Designing a minibinder against an Actinomyces LytR/AlgR response regulator

A leucine in a strand of the target offers a binder both a hydrophobic side chain to pack against and a backbone to pair with. The target is a response regulator of the LytR/AlgR family from Actinomyces, and the binder is a 94-residue minibinder. All structures here are predicted, and the outcomes are computed from their interfaces rather than measured.

Target sequence: MKVTISIDPGLHETEVEVRAAALDEEVRRIESALTGLGAAPRLTATAGDRTVLLDPRRVLRFYTRDKKVLAQDAAGHWQVHHRLHELESMLPARDFIRINQGEIVNLAQVAFLDLSGTGTIGIQLKDGTRCFVSRRSIPRFKASLGL

Starting binder sequence: MSLEEALERAARELRKYIPDEEDYRMSLMFMTPYFYEEIGPGDEVLSADVYRRPDGSVIVAVTYIDSRGRRRTARIEFVFDPRTGRLTRIGVLR

Folding the sequences together gives this model.
């Protein structure tokens, strides 16, 4: 493994780039080590032949479709290789809230909440996607917030 | 000041406008992740202000110096039903 350090006074945060021929065990060990340094978790995700490392802070929601779990971000929809309940355990519970059986929403990516309806909560994400906390999920949603 | 301190002050002030406990906790739930995403760890927070607009809505505004040295303000709007006083909408104000 080759390591190079470049200092750029123009940067406002430290950047790490991993260049590899394949997503292999060595790359996964590097990801784990970076997480252990207190970096926010990163998620390996795929779309077709593409593999990317997602920053969960930029993900708008995780949702199920066709027995897969997808992460939606500004660039598109990517398959992640975790179940929704695993994502709930991995991600900050304050920010990533399960809103029904098939969706987790990143509250940091919400444009607005609509509380005017009876028995549901409307959510619009920053990209215009509309989600709803199901009536059945409202007690769990409130309990996640300490209500 | 730190963002944490600014948000604690804003939360205390916001309480004065939102007496319903559930509405208040919902407000904090939206507000906290939004500001931590919009305001980077290296940004310098200058102030946090909470005020009512003439239409009855309440604004939480955090003013900060961003990573490029520019003065910015991030704002959240809280909208109420004038008949009941209950919170009906929380959203980012641009």
């Amino acid at each position: 493994m080759k390591v190079t350090i470049s200092i750029d006074p123009g940067l406002h945060e430290t950047e790490v780039e991993v260049r590899a021929a394949a997503l292999d065990e060595e790359v996964r060990r590097i990801e784990s080590a970076l997480t252990g340094l207190g970096a926010a978790p990163r998620l390996t995700a795929t779309a077709g032949d593409r593999t990317v490392l997602l920053d969960p802070r930029r993900v708008l929601r995780f949702y199920t479709r066709d027995k897969k779990v997808l992460a939606q971000d500004a660039a598109g929809h990517w398959q992640v290789h975790h179940r929704l309940h695993e994502l709930e355990s991995m991600l900050p519970a304050r920010d990533f809230i399960r809103i029904n059986q098939g969706e987790i929403v990143n509250l940091a990516q919400v444009a607005f909440l609509d509380l005017s309806g009876t028995g549901t909560i409307g959510i619009q994400l920053k990209d215009g996607t509309r989600c709803f906390v199901s009536r059945r999920s409202i007690p769990r949603f409130k309990a996640s917030l300490g209500l | 000041m730190s963002l944490e301190e600014a948000l604690e002050r804003a939360a205390r002030e916001l309480r004065k406008y939102i007496p319903d406990e559930e509405d208040y906790r919902m407000s904090l739930m939206f507000m906290t992740p939004y500001f931590y995403e919009e305001i980077g760890p290296g940004d310098e927070v200058l102030s946090a202000d909470v005020y009512r607009r003439p239409d009855g809505s309440v604004i939480v505004a955090v003013t900060y110096i961003d990573s490029r040295g520019r003065r910015r303000t991030a704002r959240i709007e809280f909208v109420f039903d004038p008949r009941t006083g209950r919170l009906t909408r929380i959203g980012v104000l641009r």

That leucine is target L113. The binder's fourth strand runs alongside it, with T88, I90 and V92 making backbone hydrogen bonds to target L115, L113 and A111, respectively. The binder's second helix lays M26, M29 and F30 on a hydrophobic surface that includes target L107, V110, L113, F141 and L145, while binder E22 and E38 form salt bridges with target K142 and K126. Every edit is to the binder, and each variant is made from and compared with the current lead, initially the starting design.

The first variant combines M26F, T88D, R89Y and G91Y. Binder M26 rests on target L113, L115 and F141. In the binder's strand, T88 pairs with target L115, R89 lies against target F112, and G91 grazes target A111 and F112. The variant scores far below the current lead. It has no reliable predicted placement, so its contacts are unknown. Added aromatic bulk may crowd the interface, but no single edit can be blamed.

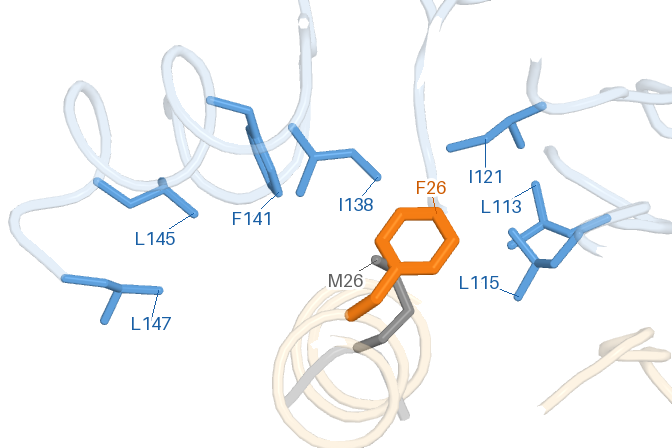
M26F beside target L113, L115 and F141, with the old side chain in gray, the new one in orange and target residues in blue. Only one of the repeated predictions is pictured each time, with dashes for its possible hydrogen bonds; only those that persist from model to model count as bonds in the text.

T88F alone replaces the threonine that bonds to the backbone of target L115 and touches target S116. The calculation disfavors it, and the binding arrangement becomes uncertain. Phenylalanine has the same backbone groups, so its large ring is the likelier difficulty where the target strand gives way to a loop.

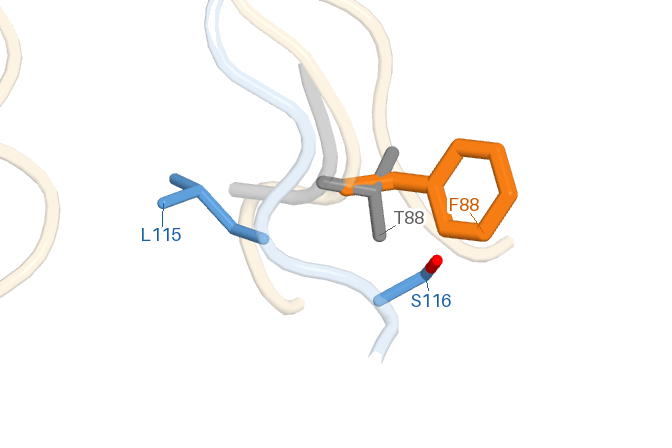
T88F with target L115 and S116.

R25A, F30L, P33L and G91A come together. In the binder's helix, R25 touches target L147, F30 covers target V110 through L113, and P33 meets target L107 and A108. Binder G91 only brushes the target strand. This variant ranks far worse, and the prediction cannot place it with confidence. Trimming the side chains at 25 and 30 may remove useful packing, although the other edits could also contribute.

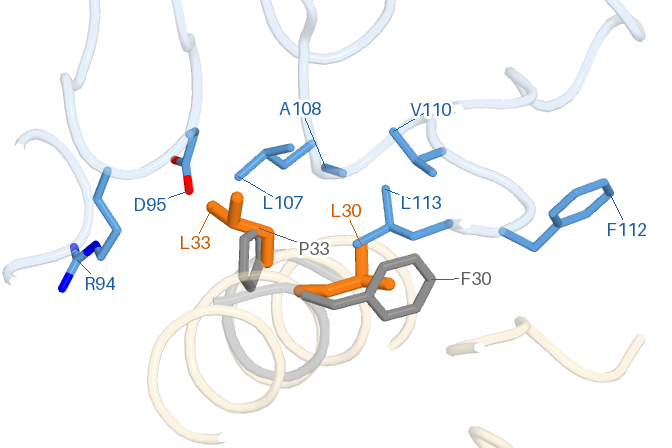
P33L and F30L, laid onto the earlier design's pose, with target L107, A108, V110 and L113.

Another variant changes only the helix, with R25K, M29E, F30Y and P33A. Binder M29 sits against target L107, F141 and L145, while the other three residues touch target L147, V110 through L113, and L107 and A108, respectively. The set underperforms in silico and yields no dependable contacts. One plausible cost is the placement of a charged glutamate on a hydrophobic surface.

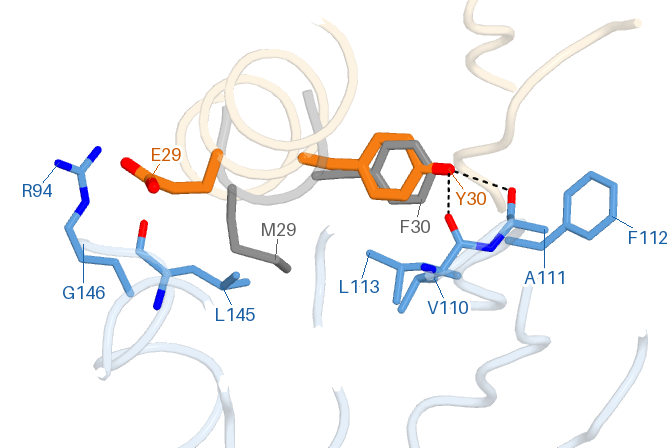
F30Y and M29E with target V110, F112, L113 and L145.

F30Y appears next with E38R, S67Q and V92M. Binder F30 lies on the target strand, E38 pairs with target K126, V92 bonds to the backbone of target A111, and the loop residue S67 has no consistent partner. The combination is expected to hurt greatly. With no trustworthy model of the complex, the cause is open, though E38R would put a positive charge where a negative one faced a lysine.

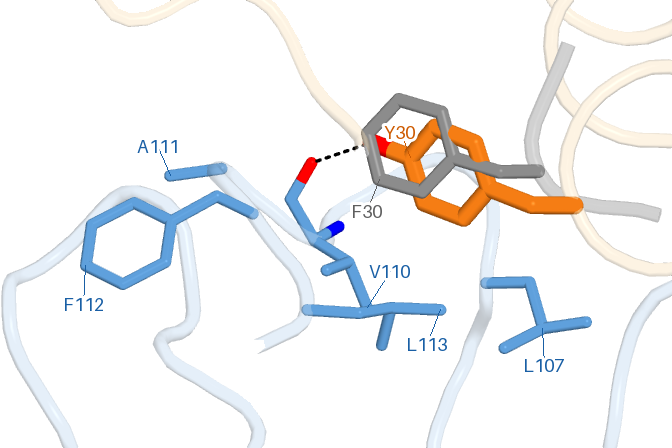
F30Y with target L107 and V110 through L113.

M29L exchanges the methionine on target L107, F141 and L145 for a branched side chain of similar size. It ranks about level with the current lead and is not kept. The leucine touches target L145 and L147, and binder F30 loses contact with target F112. The position appears to accept a different hydrophobic shape even when its partners shift.

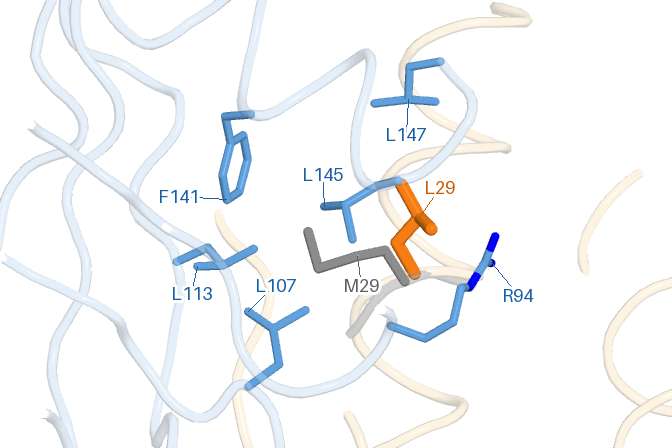
M29L among target L107, F141, L145 and L147.

F30K puts lysine in place of the ring that spans target V110, A111, F112 and L113. The variant scores far below the current lead and has no well-defined bound position. This single edit shows that position 30 is sensitive in its own right. Lysine probably cannot replace the ring's broad nonpolar face, and burying its charge would cost favorable interactions with water.

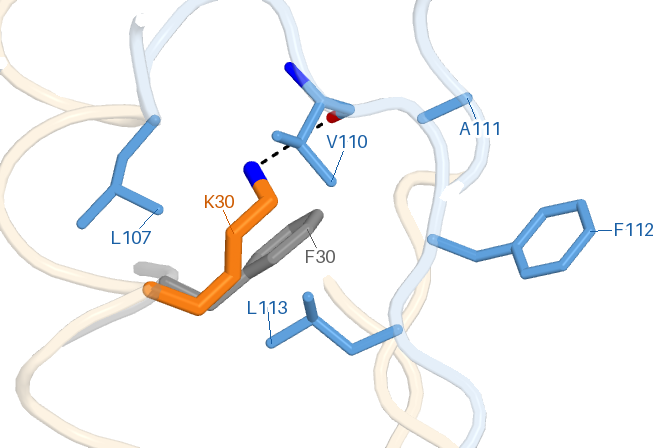
F30K beside target V110, A111, F112 and L113.

M26F, F30E, T88R and R89I alter both helix and strand. Binder M26 and F30 share target L113, while binder T88 and R89 lie against target S116 and F112. The calculation strongly disfavors the set and leaves its placement unresolved. A charge at position 30 may be harmful for the same reason as in F30K, but that effect is not separated from the others.

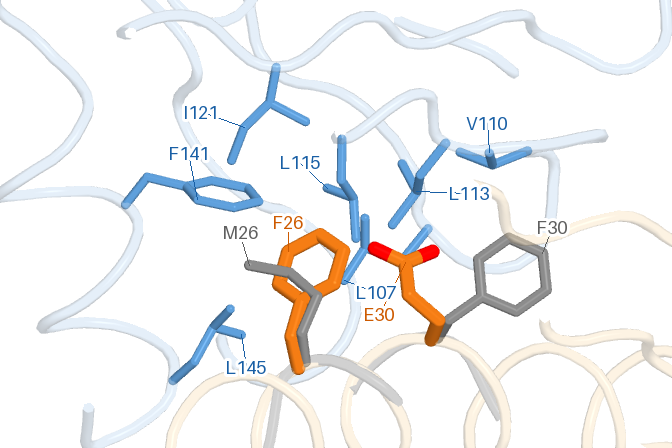
M26F and F30E, overlaid on the earlier design's pose, with target V110, L113, L115 and F141.

M29F, F30Y, P33F and R89M change the helix residues covering target L107, A108, L145 and the target strand, along with the arginine on target F112. The variant underperforms by a wide margin in silico, and no contacts can be assigned reliably. Three enlarged side chains on one helix face may be too much to fit together.

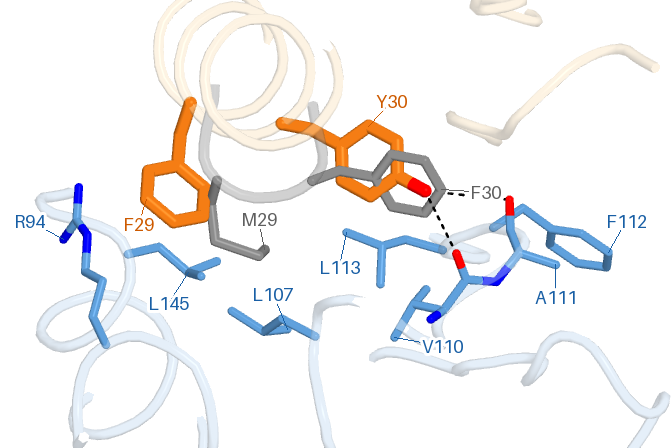
M29F and F30Y with target L107, V110, L113 and L145.

P33G removes the proline ring that rests on target L107 and A108. It ranks worse than the current lead. The glycine makes no lasting contact with the target, so lost packing is a likely cause, perhaps compounded by glycine's flexibility within a helix.

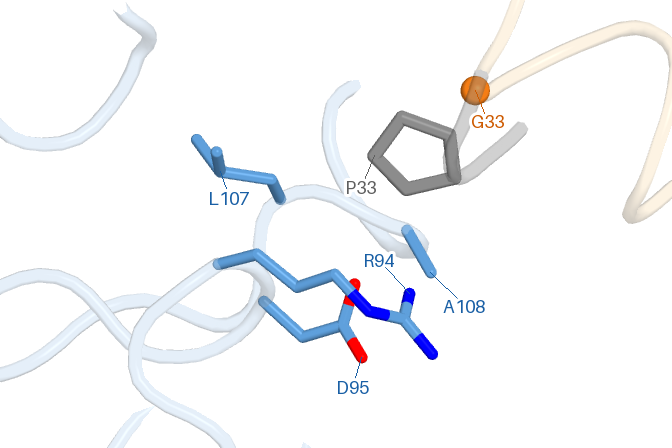
P33G near target R94, D95, L107 and A108.

M29L, T32R, P33A and E37H all fall along the binder's second helix. Binder M29 lies on target L107, F141 and L145, T32 has no regular partner, P33 touches target L107 and A108, and E37 also touches target A108. The variant scores far above the starting design and becomes the current lead, carrying all four edits forward.

Binder L29 now meets target L107 and L145, and A33 keeps the contact with target L107. Binder H37 stays on target A108 and adds a hydrogen bond, involving backbone, with target R57. The gain comes even though binder R32 approaches the like-charged target R94 and binder F30 leaves target F112. Alanine may make the helix more regular than proline does while supplying a methyl group that glycine lacks. M29L was neutral alone, which points to the other edits or to their combination without singling one out.

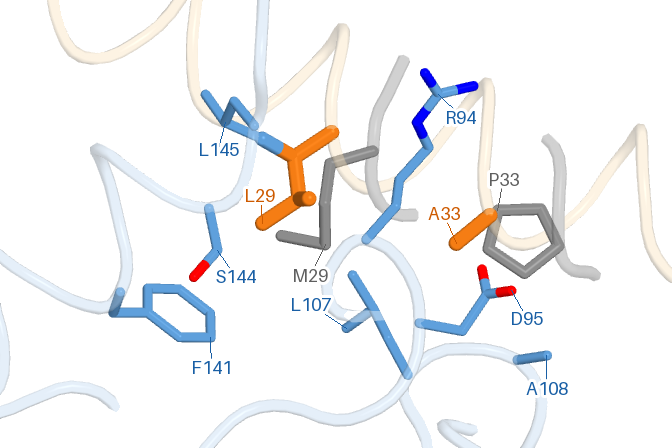
M29L and P33A with target L107, A108, F141 and L145.

L29F, A33R, H37D and T88I are applied to this new background. Binder L29 and A33 share target L107, H37 engages target R57 and A108, and T88 now makes backbone bonds to both target L115 and S116. The set is expected to hurt. Binder F29 retains the leucine's partners, and R33 gains a salt bridge with target D95 but also comes near the positive target R94. Binder D37 only skims target A108, and I88 lacks the backbone bond to target S116. Binder M26, F30 and E38 also lose target L113, V110 and K126, respectively. These scattered losses seem to outweigh the new salt bridge.

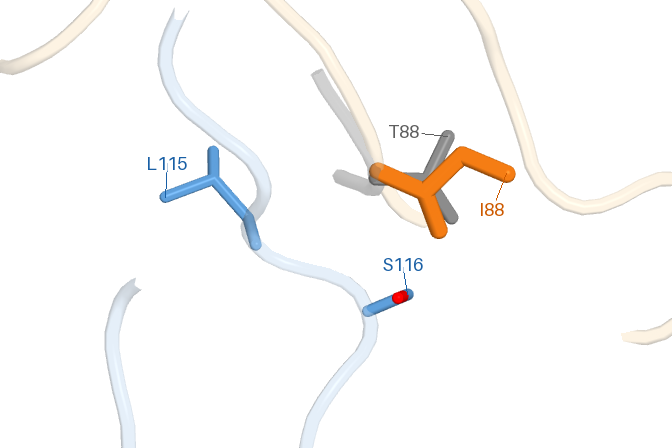
T88I beside target L115 and S116.

S27A changes a helix residue that has no persistent contact with the target. The calculation is essentially indifferent, and serine stays. Alanine finds no partner either, consistent with a position that contributes little to the interface.

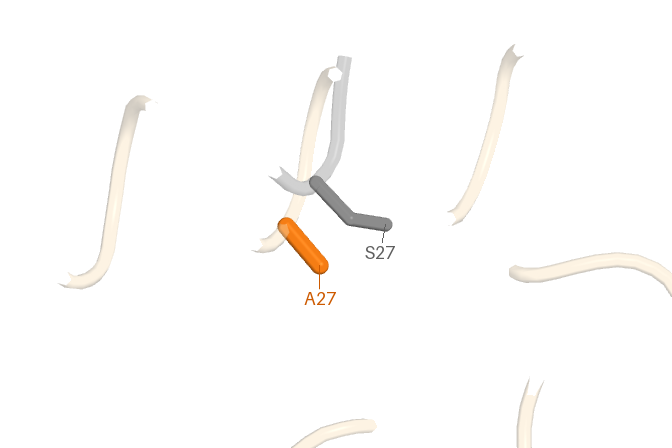
S27A, with no target residue near enough to be drawn.

L29F on its own enlarges the side chain lying on target L107 and L145. It scores about the same as the current lead, which keeps its leucine. The ring holds both contacts and also reaches target R94 and I97, while binder M26 loses target L113. The gains and the loss may cancel. The result also suggests that L29F alone does not account for the drop seen when it accompanied A33R, H37D and T88I.

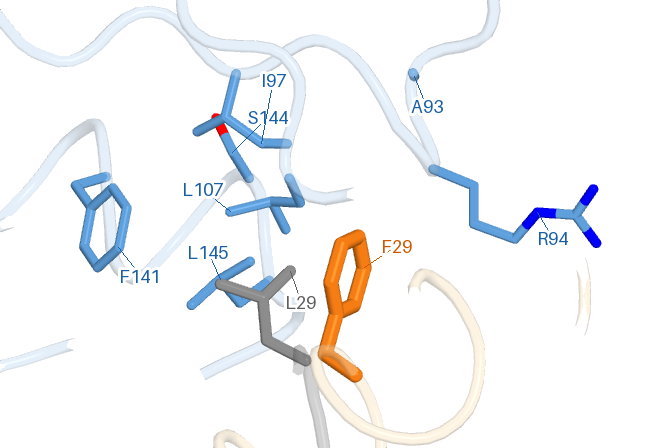
L29F among target R94, I97, L107 and L145.

Y34Q replaces a helix tyrosine that makes only glancing contact with target K126. The variant outperforms the current lead in silico and takes its place. Binder Q34 hydrogen bonds to the backbone of target L107 and V110, rests against target A108, and forms a hydrogen bond with target K126, although the salt bridge from binder E38 to that lysine disappears. Glutamine's amide can both donate and accept hydrogen bonds, which probably suits this target loop better than a bulky aromatic ring does.

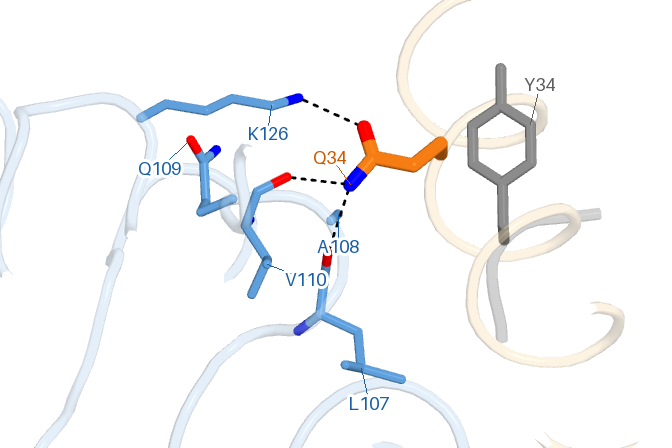
Y34Q with target L107, A108, Q109, V110 and K126.

M26I changes a methionine that, in the current lead, touches target L113 and L145. The ranking hardly moves, and the edit is not adopted. Isoleucine contacts target L115 instead. Elsewhere, binder H37 loses the hydrogen bond it makes to target Q109 in the current lead, and binder R32 moves close to target R94. A similarly sized hydrophobic residue seems able to use a neighboring part of the same surface.

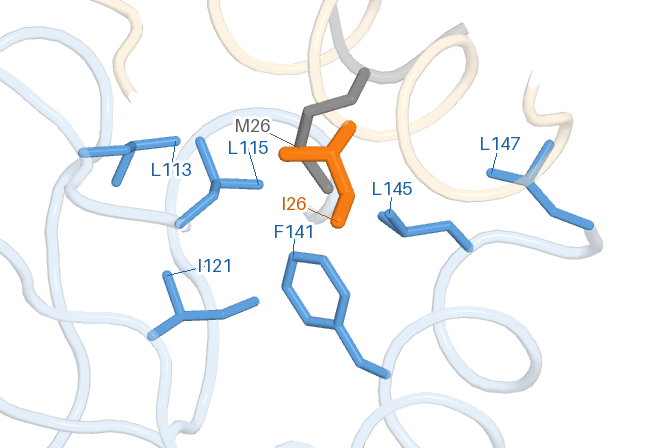
M26I beside target L113, L115, F141 and L145.

E22L, M26R, S67A and R89M are combined. Binder E22 forms the salt bridge with target K142, M26 lies on target L113 and L145, S67 brushes target H12, and R89 rests on target F112. The variant ranks far worse. Binder L22 still touches target K142 but cannot pair with its charge, and R26 retains only target L145. Binder M89 stays on target F112, A67 has no stable contact, R25 loses target L147, and R32 nears target R94. The lost salt bridge and a charge introduced into the hydrophobic patch are both plausible causes that this variant cannot distinguish.

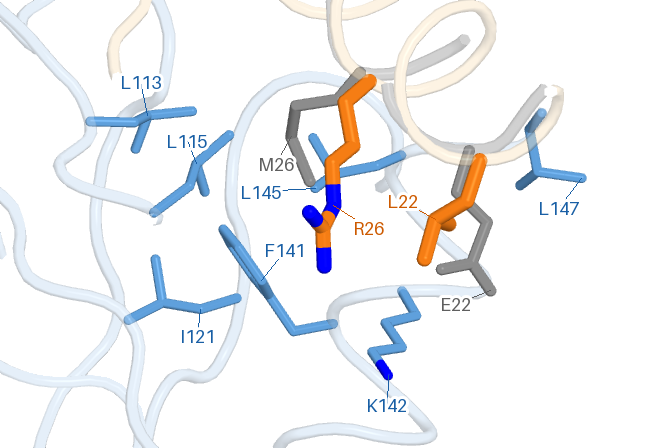
M26R and E22L with target L113, F141, K142 and L145.

The best design overall is the Y34Q variant, which also carries M29L, T32R, P33A and E37H. It ranks far better than the starting design, and its interface is predicted with confidence.

Final binder sequence: MSLEEALERAARELRKYIPDEEDYRMSLLFMRAQFYHEIGPGDEVLSADVYRRPDGSVIVAVTYIDSRGRRRTARIEFVFDPRTGRLTRIGVLR

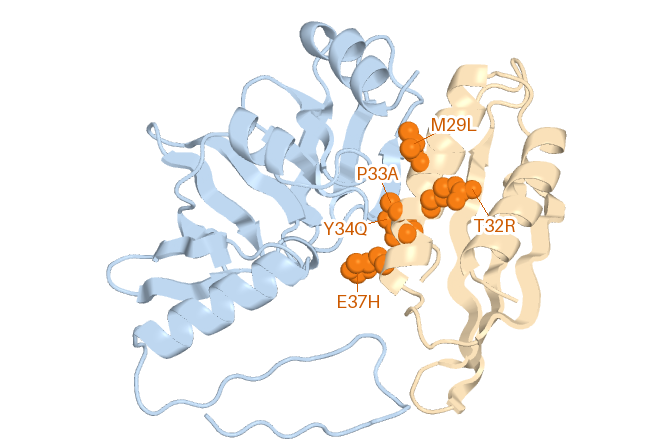
The whole final complex, with the target in pale blue, the binder in pale orange and the side chains that differ from the start as orange spheres.

Against this target, the predictions favor a binder that pairs a strand with target A111 through S116 and covers the adjoining hydrophobic surface with a helix. Binder T88, I90 and V92 supply the backbone bonds, while binder L87 and R89 rest on target L115 and F112. On the helix, the favored pattern is phenylalanine at 30 with hydrophobic neighbors: methionine or isoleucine at 26, and leucine at 29, where methionine and phenylalanine each score comparably. Around this core, the best design has glutamate at 22 facing target K142, glutamine at 34 bonding to the target loop, and alanine at 33 with histidine at 37, though those two are supported only as part of a group with L29 and R32.

The predictions argue directly against lysine at 30, glycine at 33 and phenylalanine at 88. Less directly, they discourage charges at 26 and 29, loss of the salt bridge at 22, and several bulky replacements at once. They favor keeping the core nonpolar and placing polar side chains at its rim, where the target offers backbone groups and lysines as partners.